# Variants of a minibinder against a thioesterase domain-containing protein

Target sequence: MTNKVQLNVETQLANLGEELNVPFLKLLGVRLITAEMGKGEILLALKPEHTNTWDVAHGGVLLTLMDVAMAVAARSSDPGDRSVVTVEMKNNFMQAANGILRVKADTVRRTATMAFCEAKLYNDQGEICCMSTGTFQFIKRLASKNADGERVINEDSRQQK

Starting binder sequence: SELYDEIEDIAAQLIRLKSRLSDEEYKEAYRDVAEVAKIAGKDPARSRELRDRVKEVVEEAKQ

The two are predicted to dock like this:
């Protein structure tokens, strides 16, 4: 395990969530742990509303975590900081998951327009519960709305307004 | 929810402090945090007891 200092994951996750059109991530309470060098890690403390039964994670929640982690990894591989959209993913559900869930994703290969990623979801004992692969397409990042509701394209964060 | 938010924060702190704990201390504390997450909705009193125990481990590791 690396000893990297954790950054302000809530701010980074909120930004990624908006870029992926997923305010759903705020609803779930997903936390971003790292996003750098084509890698991404996220965490979720499983809540009762996340379960099929009150003991184990719903399959849809697991799929969302795998998708988000791979998207974060893909985004972190791109010097241009483009947004991504999911083209395809496949998940193997290997065992039930509960408690504190961590997903680690890697960008295996990228082209000018695509990223090919993989991810593993771990339970609190370090056992793999899910394995995914996914293909993501880079797209131009959409601008955030300013205080007046107008869209502003953030091509580079060097500019002040 | 405040208990779930607290255990997520404690989990993050524990991860940061891993190098200051033995493997066994870390594994035990992490197991306790995970147990809180599993039982918080069913047994809040036990959950708070476990949370307090892990908070003590985290505070000692900071010293």
């Amino acid at each position: 395990m690396t000893n990297k200092v954790q950054l302000n994951v809530e701010t980074q996750l909120a930004n990624l969530g908006e870029e992926l059109n997923v305010p759903f991530l705020k609803l779930l309470g997903v936390r971003l742990i790292t996003a750098e060098m084509g890698k991404g890690e996220i965490l979720l403390a499983l809540k009762p509303e996340h379960t099929n039964t009150w003991d184990v994670a719903h399959g849809g929640v697991l799929l969302t975590l795998m998708d988000v982690a791979m998207a974060v990894a893909a985004r972190s591989s791109d010097p241009g900081d483009r947004s991504v959209v999911t083209v395809e993913m496949k998940n193997n559900f290997m065992q039930a998951a509960n408690g504190i869930l961590r997903v680690k994703a890697d960008t295996v290969r990228r082209t000018a327009t695509m990223a090919f990623c993989e991810a593993k979801l771990y339970n609190d004992q370090g056992e793999i519960c899910c394995m995914s692969t996914g293909t993501f397409q880079f797209i131009k990042r959409l601008a955030s709305k300013n205080a007046d509701g107008e869209r502003v394209i953030n091509e580079d964060s060097r500019q002040q307004k | 929810s405040e208990l779930y938010d607290e255990i997520e924060d404690i989990a993050a702190q524990l991860i940061r402090l891993k190098s200051r704990l033995s493997d066994e201390e870390y594994k035990e504390a992490y197991r306790d945090v995970a147990e809180v997450a599993k039982i918080a909705g069913k047994d809040p009193a036990r959950s708070r007891e476990l949370r307090d125990r892990v908070k003590e481990v985290v505070e000692e590791a900071k010293q």

The target is a thioesterase domain-containing protein from Betaproteobacteria, possibly a single domain of it, and the binder has 63 residues. The target site includes a helix bearing Val9, Glu10, Leu13 and Leu16, strands bearing Arg31, Ile33, Leu43, Ala45, Ile100 and Arg102, and loops bearing Lys47, Gly99 and Asp124.

Every structure and binding outcome here comes from computation, not experiment. Mutations are always in the binder, and each variant is built on and compared with the reference, the best design so far. The first reference is the starting design, which has no reliably predicted binding pose.

## 1. Y4G + A37Y

The Y4G + A37Y mutant looks like a step backward in predicted binding. It removes an aromatic ring from binder helix 1 and adds one to helix 2. Neither design docks convincingly, so contacts cannot explain the loss.

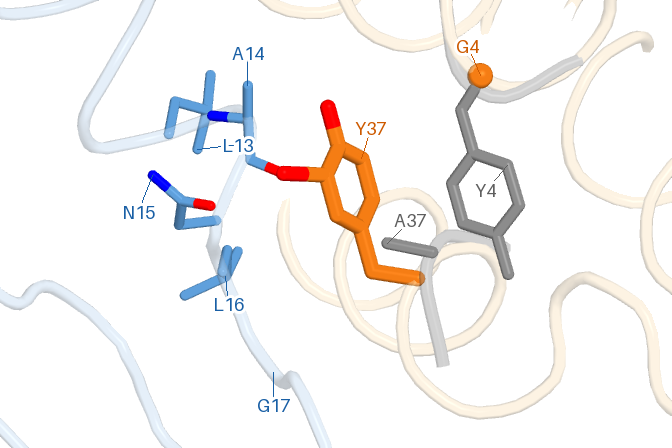
Y4G + A37Y near target Leu13 and Leu16, with the old binder laid onto the new pose (old side chains gray, new orange, target residues blue). Each close-up shows one of several predicted models, with close polar atoms joined by dashes; a bond that most other predictions lack is treated as absent in the text.

## 2. E8W

Introducing E8W decreases the binder's predicted affinity. A bulky indole replaces an acid on helix 1, but with no dependable pose before or after, the cause is unclear.

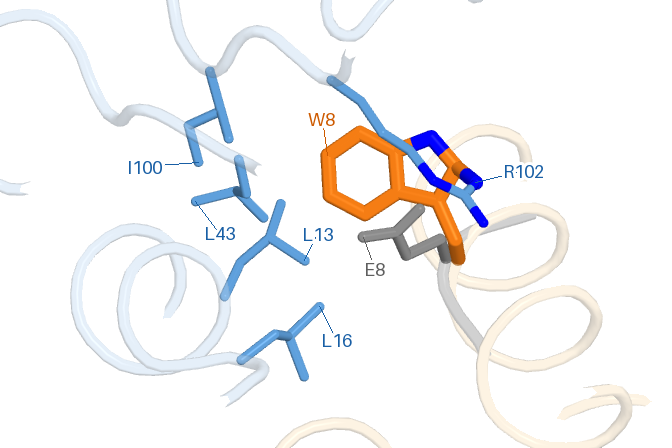
E8W with target Leu13, Leu16, Leu43 and Ile100, the old binder overlaid on the new pose.

## 3. K42M

Carrying K42M, the binder is predicted to bind worse than the reference. Helix 2 trades a positive charge for a nonpolar chain. Placement remains uncertain and offers no explanation, and the starting design stays the reference.

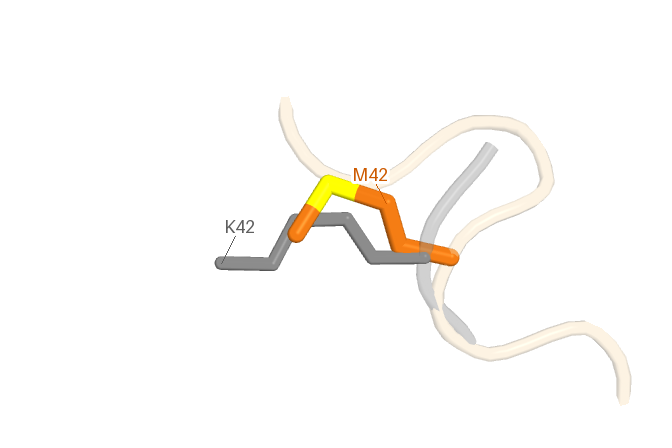
K42M, with the old binder overlaid on the new pose and no target residue near enough to draw.

## 4. E8G + R16V

In the E8G + R16V variant, predicted recognition of the target is greatly improved, and a well-defined pose appears. Binder Gly8 lightly brushes target Arg31, Leu43 and Ala45, while binder Val16 sits against Val9, Gln12, Leu13 and Leu16 of the target helix.

Glycine plausibly lets helix 1 approach the target's strands, and valine should suit a mostly hydrophobic patch better than a long, charged arginine. Their contributions cannot be separated here. Both are carried forward in the new reference.

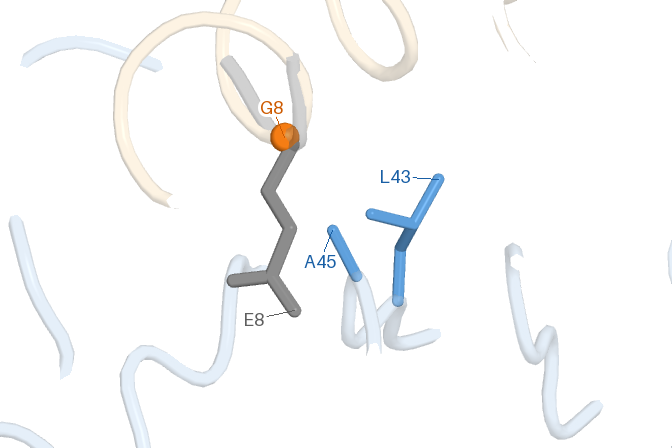
E8G beside target Leu43 and Ala45, the old binder overlaid on the new pose.

## 5. D9P + K38D

The D9P + K38D mutant looks like a large step backward in the prediction, and the pose becomes uncertain. In the reference, binder Asp9 forms a salt bridge with target Arg31, while binder Lys38 has no consistent partner. Proline removes the charge and may distort helix 1, though the charge reversal on helix 2 could also matter.

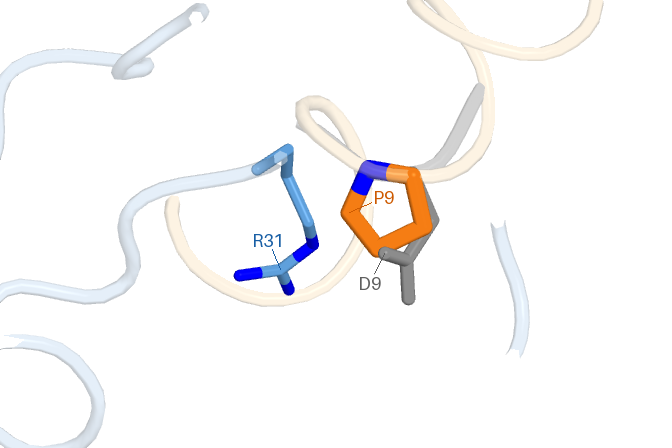
D9P beside target Arg31, overlaid on the reference pose.

## 6. D5T

Introducing D5T sharply decreases predicted affinity. Binder Asp5 makes a backbone hydrogen bond with target Arg31 and a salt bridge with target Lys47; with threonine, the binder has no reliable placement. This neutral, β-branched residue cannot keep the ion pair, which may help anchor helix 1.

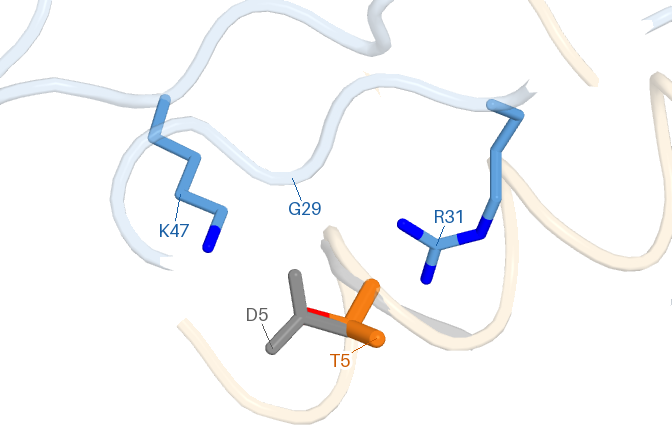
D5T near target Gly29, Arg31 and Lys47, overlaid on the reference pose.

## 7. D9A + L17Q

Carrying D9A + L17Q, the binder is expected to bind far worse than the reference, and it no longer docks convincingly. Alanine cannot form the salt bridge to target Arg31, and glutamine puts a polar amide where binder Leu17 meets target Leu13. Either change could be responsible.

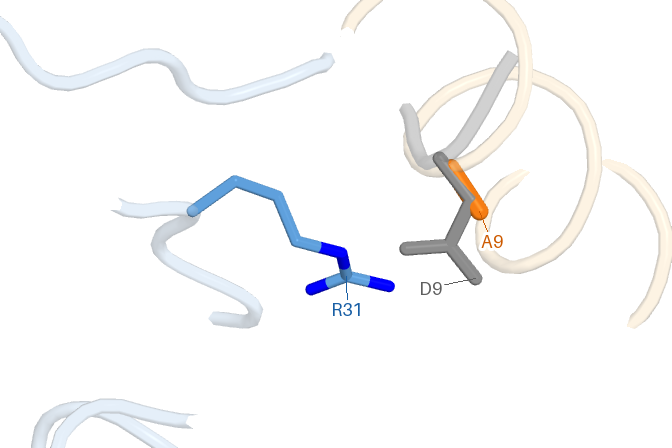
D9A beside target Arg31, overlaid on the reference pose.

## 8. D5N + K38S

In the D5N + K38S variant, modelled recognition is much poorer than in the reference, with no clear pose. Asparagine keeps roughly the shape of binder Asp5 but lacks the charge that pairs with target Lys47. Given D5T, that is a likely cause, although K38S is not ruled out.

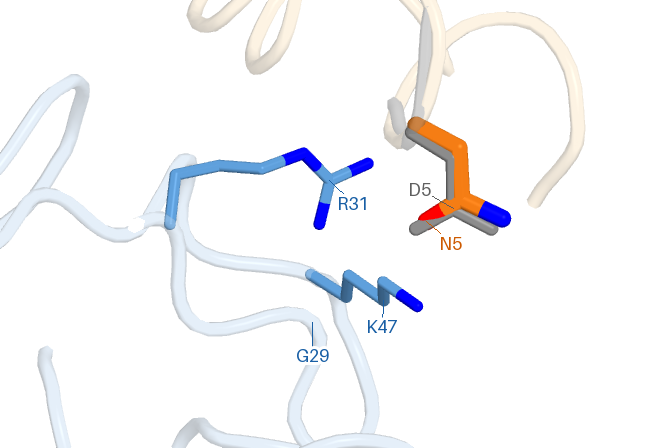
D5N near target Gly29, Arg31 and Lys47, overlaid on the reference pose.

## 9. D5E

Honestly, the D5E mutant looks like a major setback for predicted binding. Glutamate preserves the charge, yet the pose becomes unreliable. Its extra methylene may spoil the geometry with which binder Asp5 engages target Arg31 and Lys47, suggesting that length matters here.

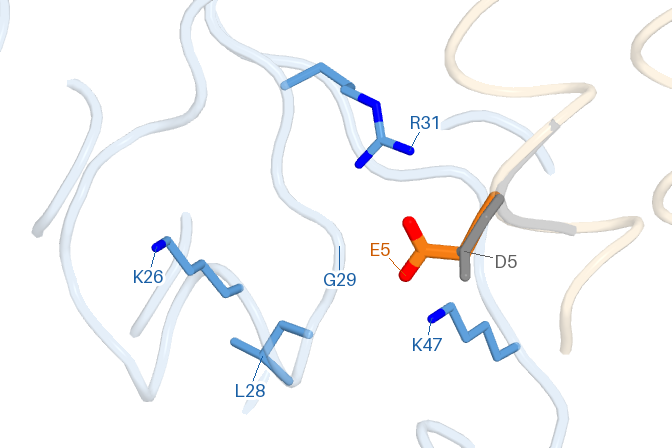
D5E near target Lys26, Arg31 and Lys47, overlaid on the reference pose.

## 10. G8E + R20M

Introducing G8E + R20M greatly decreases computed affinity and leaves the placement unresolved. Restoring glutamate may crowd the spot where binder Gly8 approaches the target's strands. In the reference, binder Arg20 leans on target Val9 and forms a salt bridge with target Glu10, which methionine cannot reproduce. Both mutations may contribute.

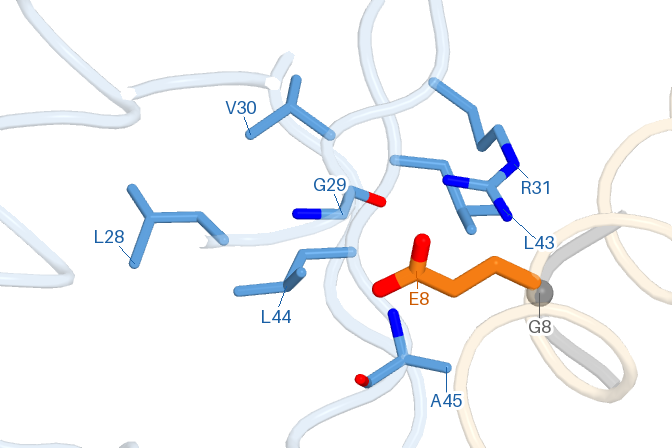
G8E among target Arg31, Leu43 and Ala45, overlaid on the reference pose.

## 11. Y4F

Carrying Y4F, the binder is predicted to bind far worse than the reference and loses its defined pose. Binder Tyr4 rests against target Lys47 and Pro48. Only the hydroxyl is removed, so it appears important, but no hydrogen bond to the target is modelled for it and the contacts do not explain so large a loss.

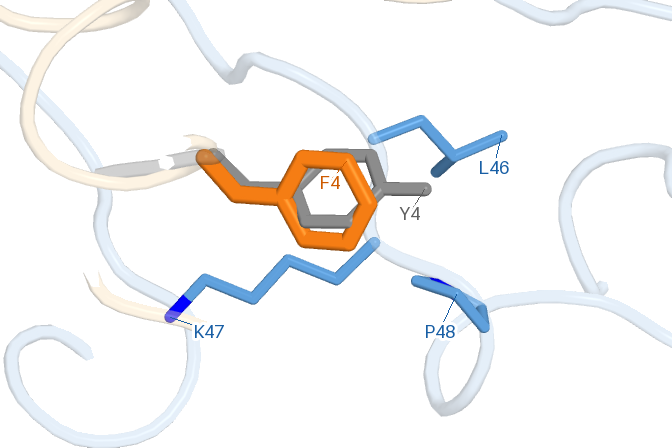
Y4F beside target Leu46, Lys47 and Pro48, overlaid on the reference pose.

## 12. D9L + R20W

In the D9L + R20W variant, predicted recognition is much poorer, and no trustworthy pose emerges. Hydrophobic side chains replace the binder's salt-bridge partners for target Arg31 and Glu10. Leaving those charges unpaired could be costly, though neither mutation is tested alone.

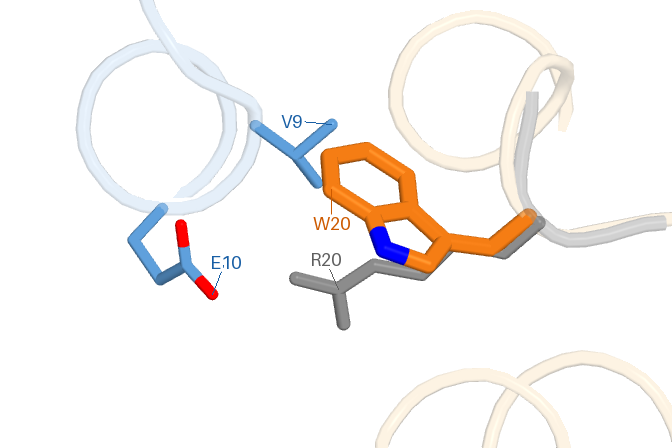
R20W beside target Val9 and Glu10, overlaid on the reference pose.

## 13. D9N

The D9N mutant looks like a wash in predicted binding, so the reference stays. The salt bridge with target Arg31 gives way to a glancing contact from binder Asn9. The charge therefore seems dispensable. Earlier losses involving this position may reflect the accompanying mutations, or a preference for a small polar side chain.

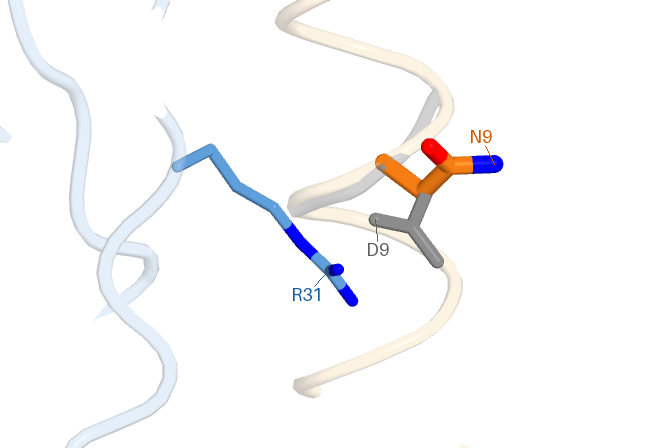
D9N beside target Arg31.

## 14. G8W + R20Y

Introducing G8W + R20Y strongly decreases predicted affinity, and the binder cannot be placed with confidence. Tryptophan is probably too large for the space by target Arg31, Leu43 and Ala45. Tyrosine also forfeits the salt bridge to target Glu10, so bulk at binder position 8 may be only part of the cause.

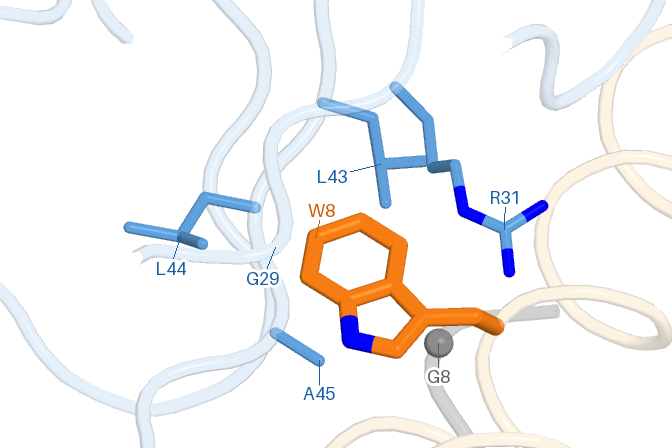
G8W among target Gly29, Arg31, Leu43 and Ala45.

## 15. I15Y + A34H

Carrying I15Y + A34H, the binder is expected to bind far worse than the reference, without a settled pose. In the reference, binder Ile15 lies against target Ile33 and Arg102, and binder Ala34 against target Asp124. Both replacements add rings that may be too bulky for these contacts.

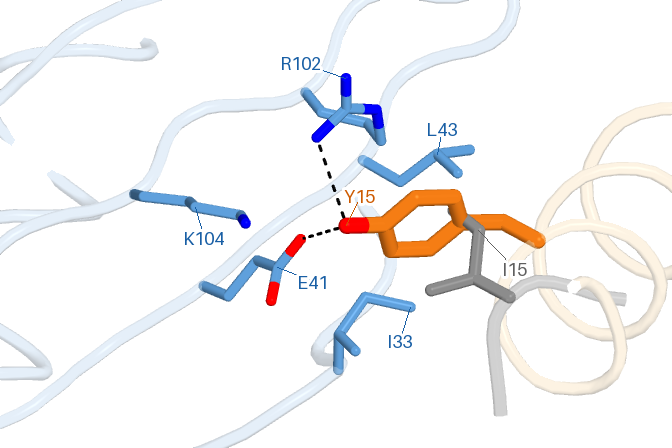
I15Y near target Ile33, Glu41, Leu43 and Arg102.

## 16. G8A

In the G8A variant, predicted recognition is improved over the reference. Where glycine only grazes the surface, binder Ala8 packs against target Arg31, and binder Lys38 gains a contact with target Gly99. A methyl group seems small enough to fit, and alanine also favors a helix more than glycine does. This variant, with Ala8 and Val16, becomes the reference.

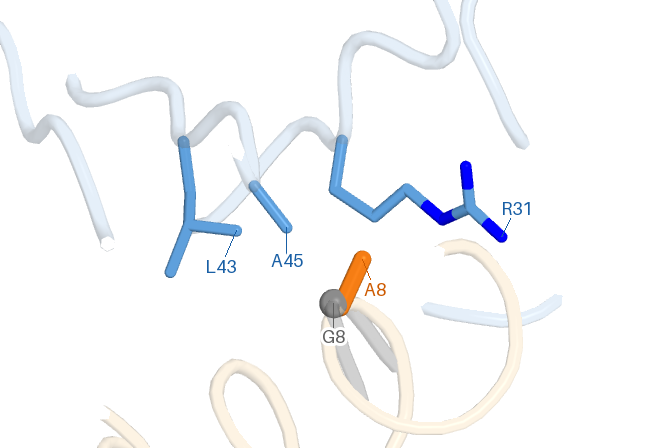
G8A beside target Arg31, Leu43 and Ala45.

## 17. I15Y

The I15Y mutant looks like a large step backward in computed binding. Binder Tyr15 keeps the contacts with target Ile33 and Arg102, and adds packing and a hydrogen bond with target Glu41. The contacts alone thus do not explain the loss. The ring may strain the fit, or burying polar groups may cost more than the new bond returns.

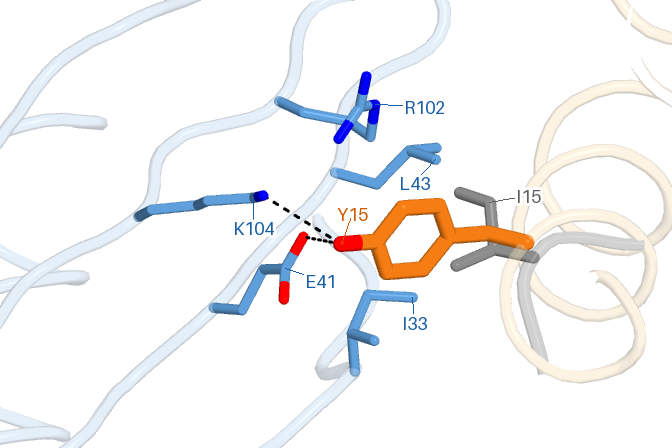
I15Y among target Ile33, Glu41, Arg102 and Lys104.

## 18. A8F

Introducing A8F greatly decreases predicted affinity. Binder Ala8 fits against target Arg31, whereas phenylalanine leaves no dependable pose. The ring probably pushes helix 1 off the target's strands, consistent with the poor results for designs carrying glutamate or tryptophan here.

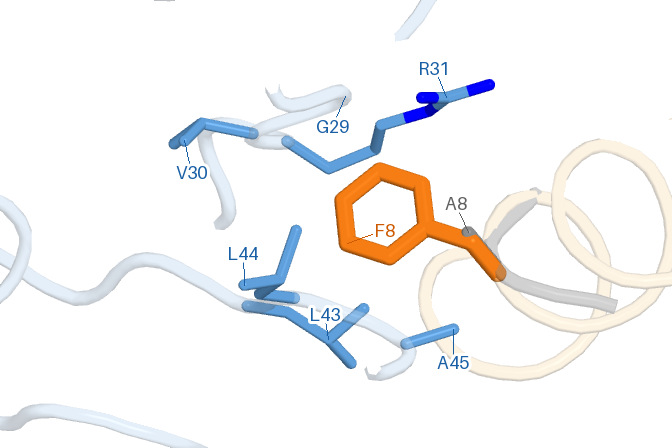
A8F among target Arg31, Leu43 and Ala45, overlaid on the reference pose.

## The best design

Variant 16 is the best overall. It differs from the start by E8A + R16V and is predicted to bind far better, with a confidently modelled interface.

Final binder sequence: SELYDEIADIAAQLIVLKSRLSDEEYKEAYRDVAEVAKIAGKDPARSRELRDRVKEVVEEAKQ

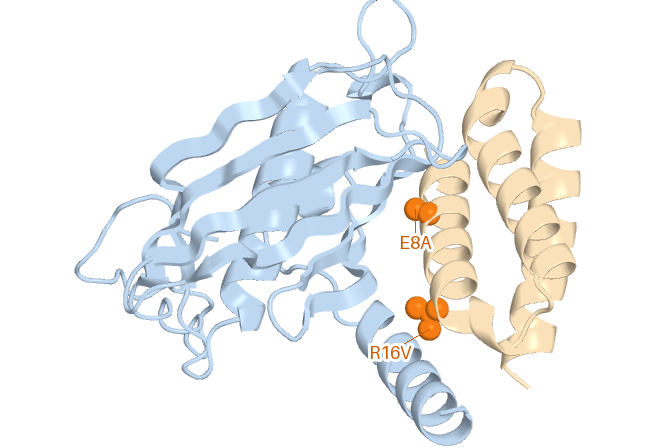
The final complex, target pale blue and binder pale orange, with side chains that differ from the start as orange spheres.

## What this target wants from a binder

The predictions favor an interface carried mainly by binder helix 1, with a small residue at position 8 facing target Arg31. Alanine does best, followed by glycine. The best design covers the target's Val9, Leu13 and Leu16 patch with binder Ala12, Gln13, Val16 and Leu17, although valine's contribution is never isolated. At binder position 15, isoleucine is strongly favored over tyrosine against target Ile33 and Arg102.

Near target Lys47, the predictions favor binder Tyr4 and Asp5 even over close chemical relatives. Binder position 9 accepts aspartate or asparagine. Binder Arg20, paired with target Glu10, seems worth keeping, though that evidence comes only from double mutants. On binder helix 2, Tyr30, Val33, Ala34, Ala37 and Lys38 cover target Gly99, Ile100 and Asp124, with a salt bridge from binder Lys38 to target Asp124.

The predictions argue against bulk at binder position 8, tyrosine at 15, and the tested substitutions at 4 and 5, however conservative they look.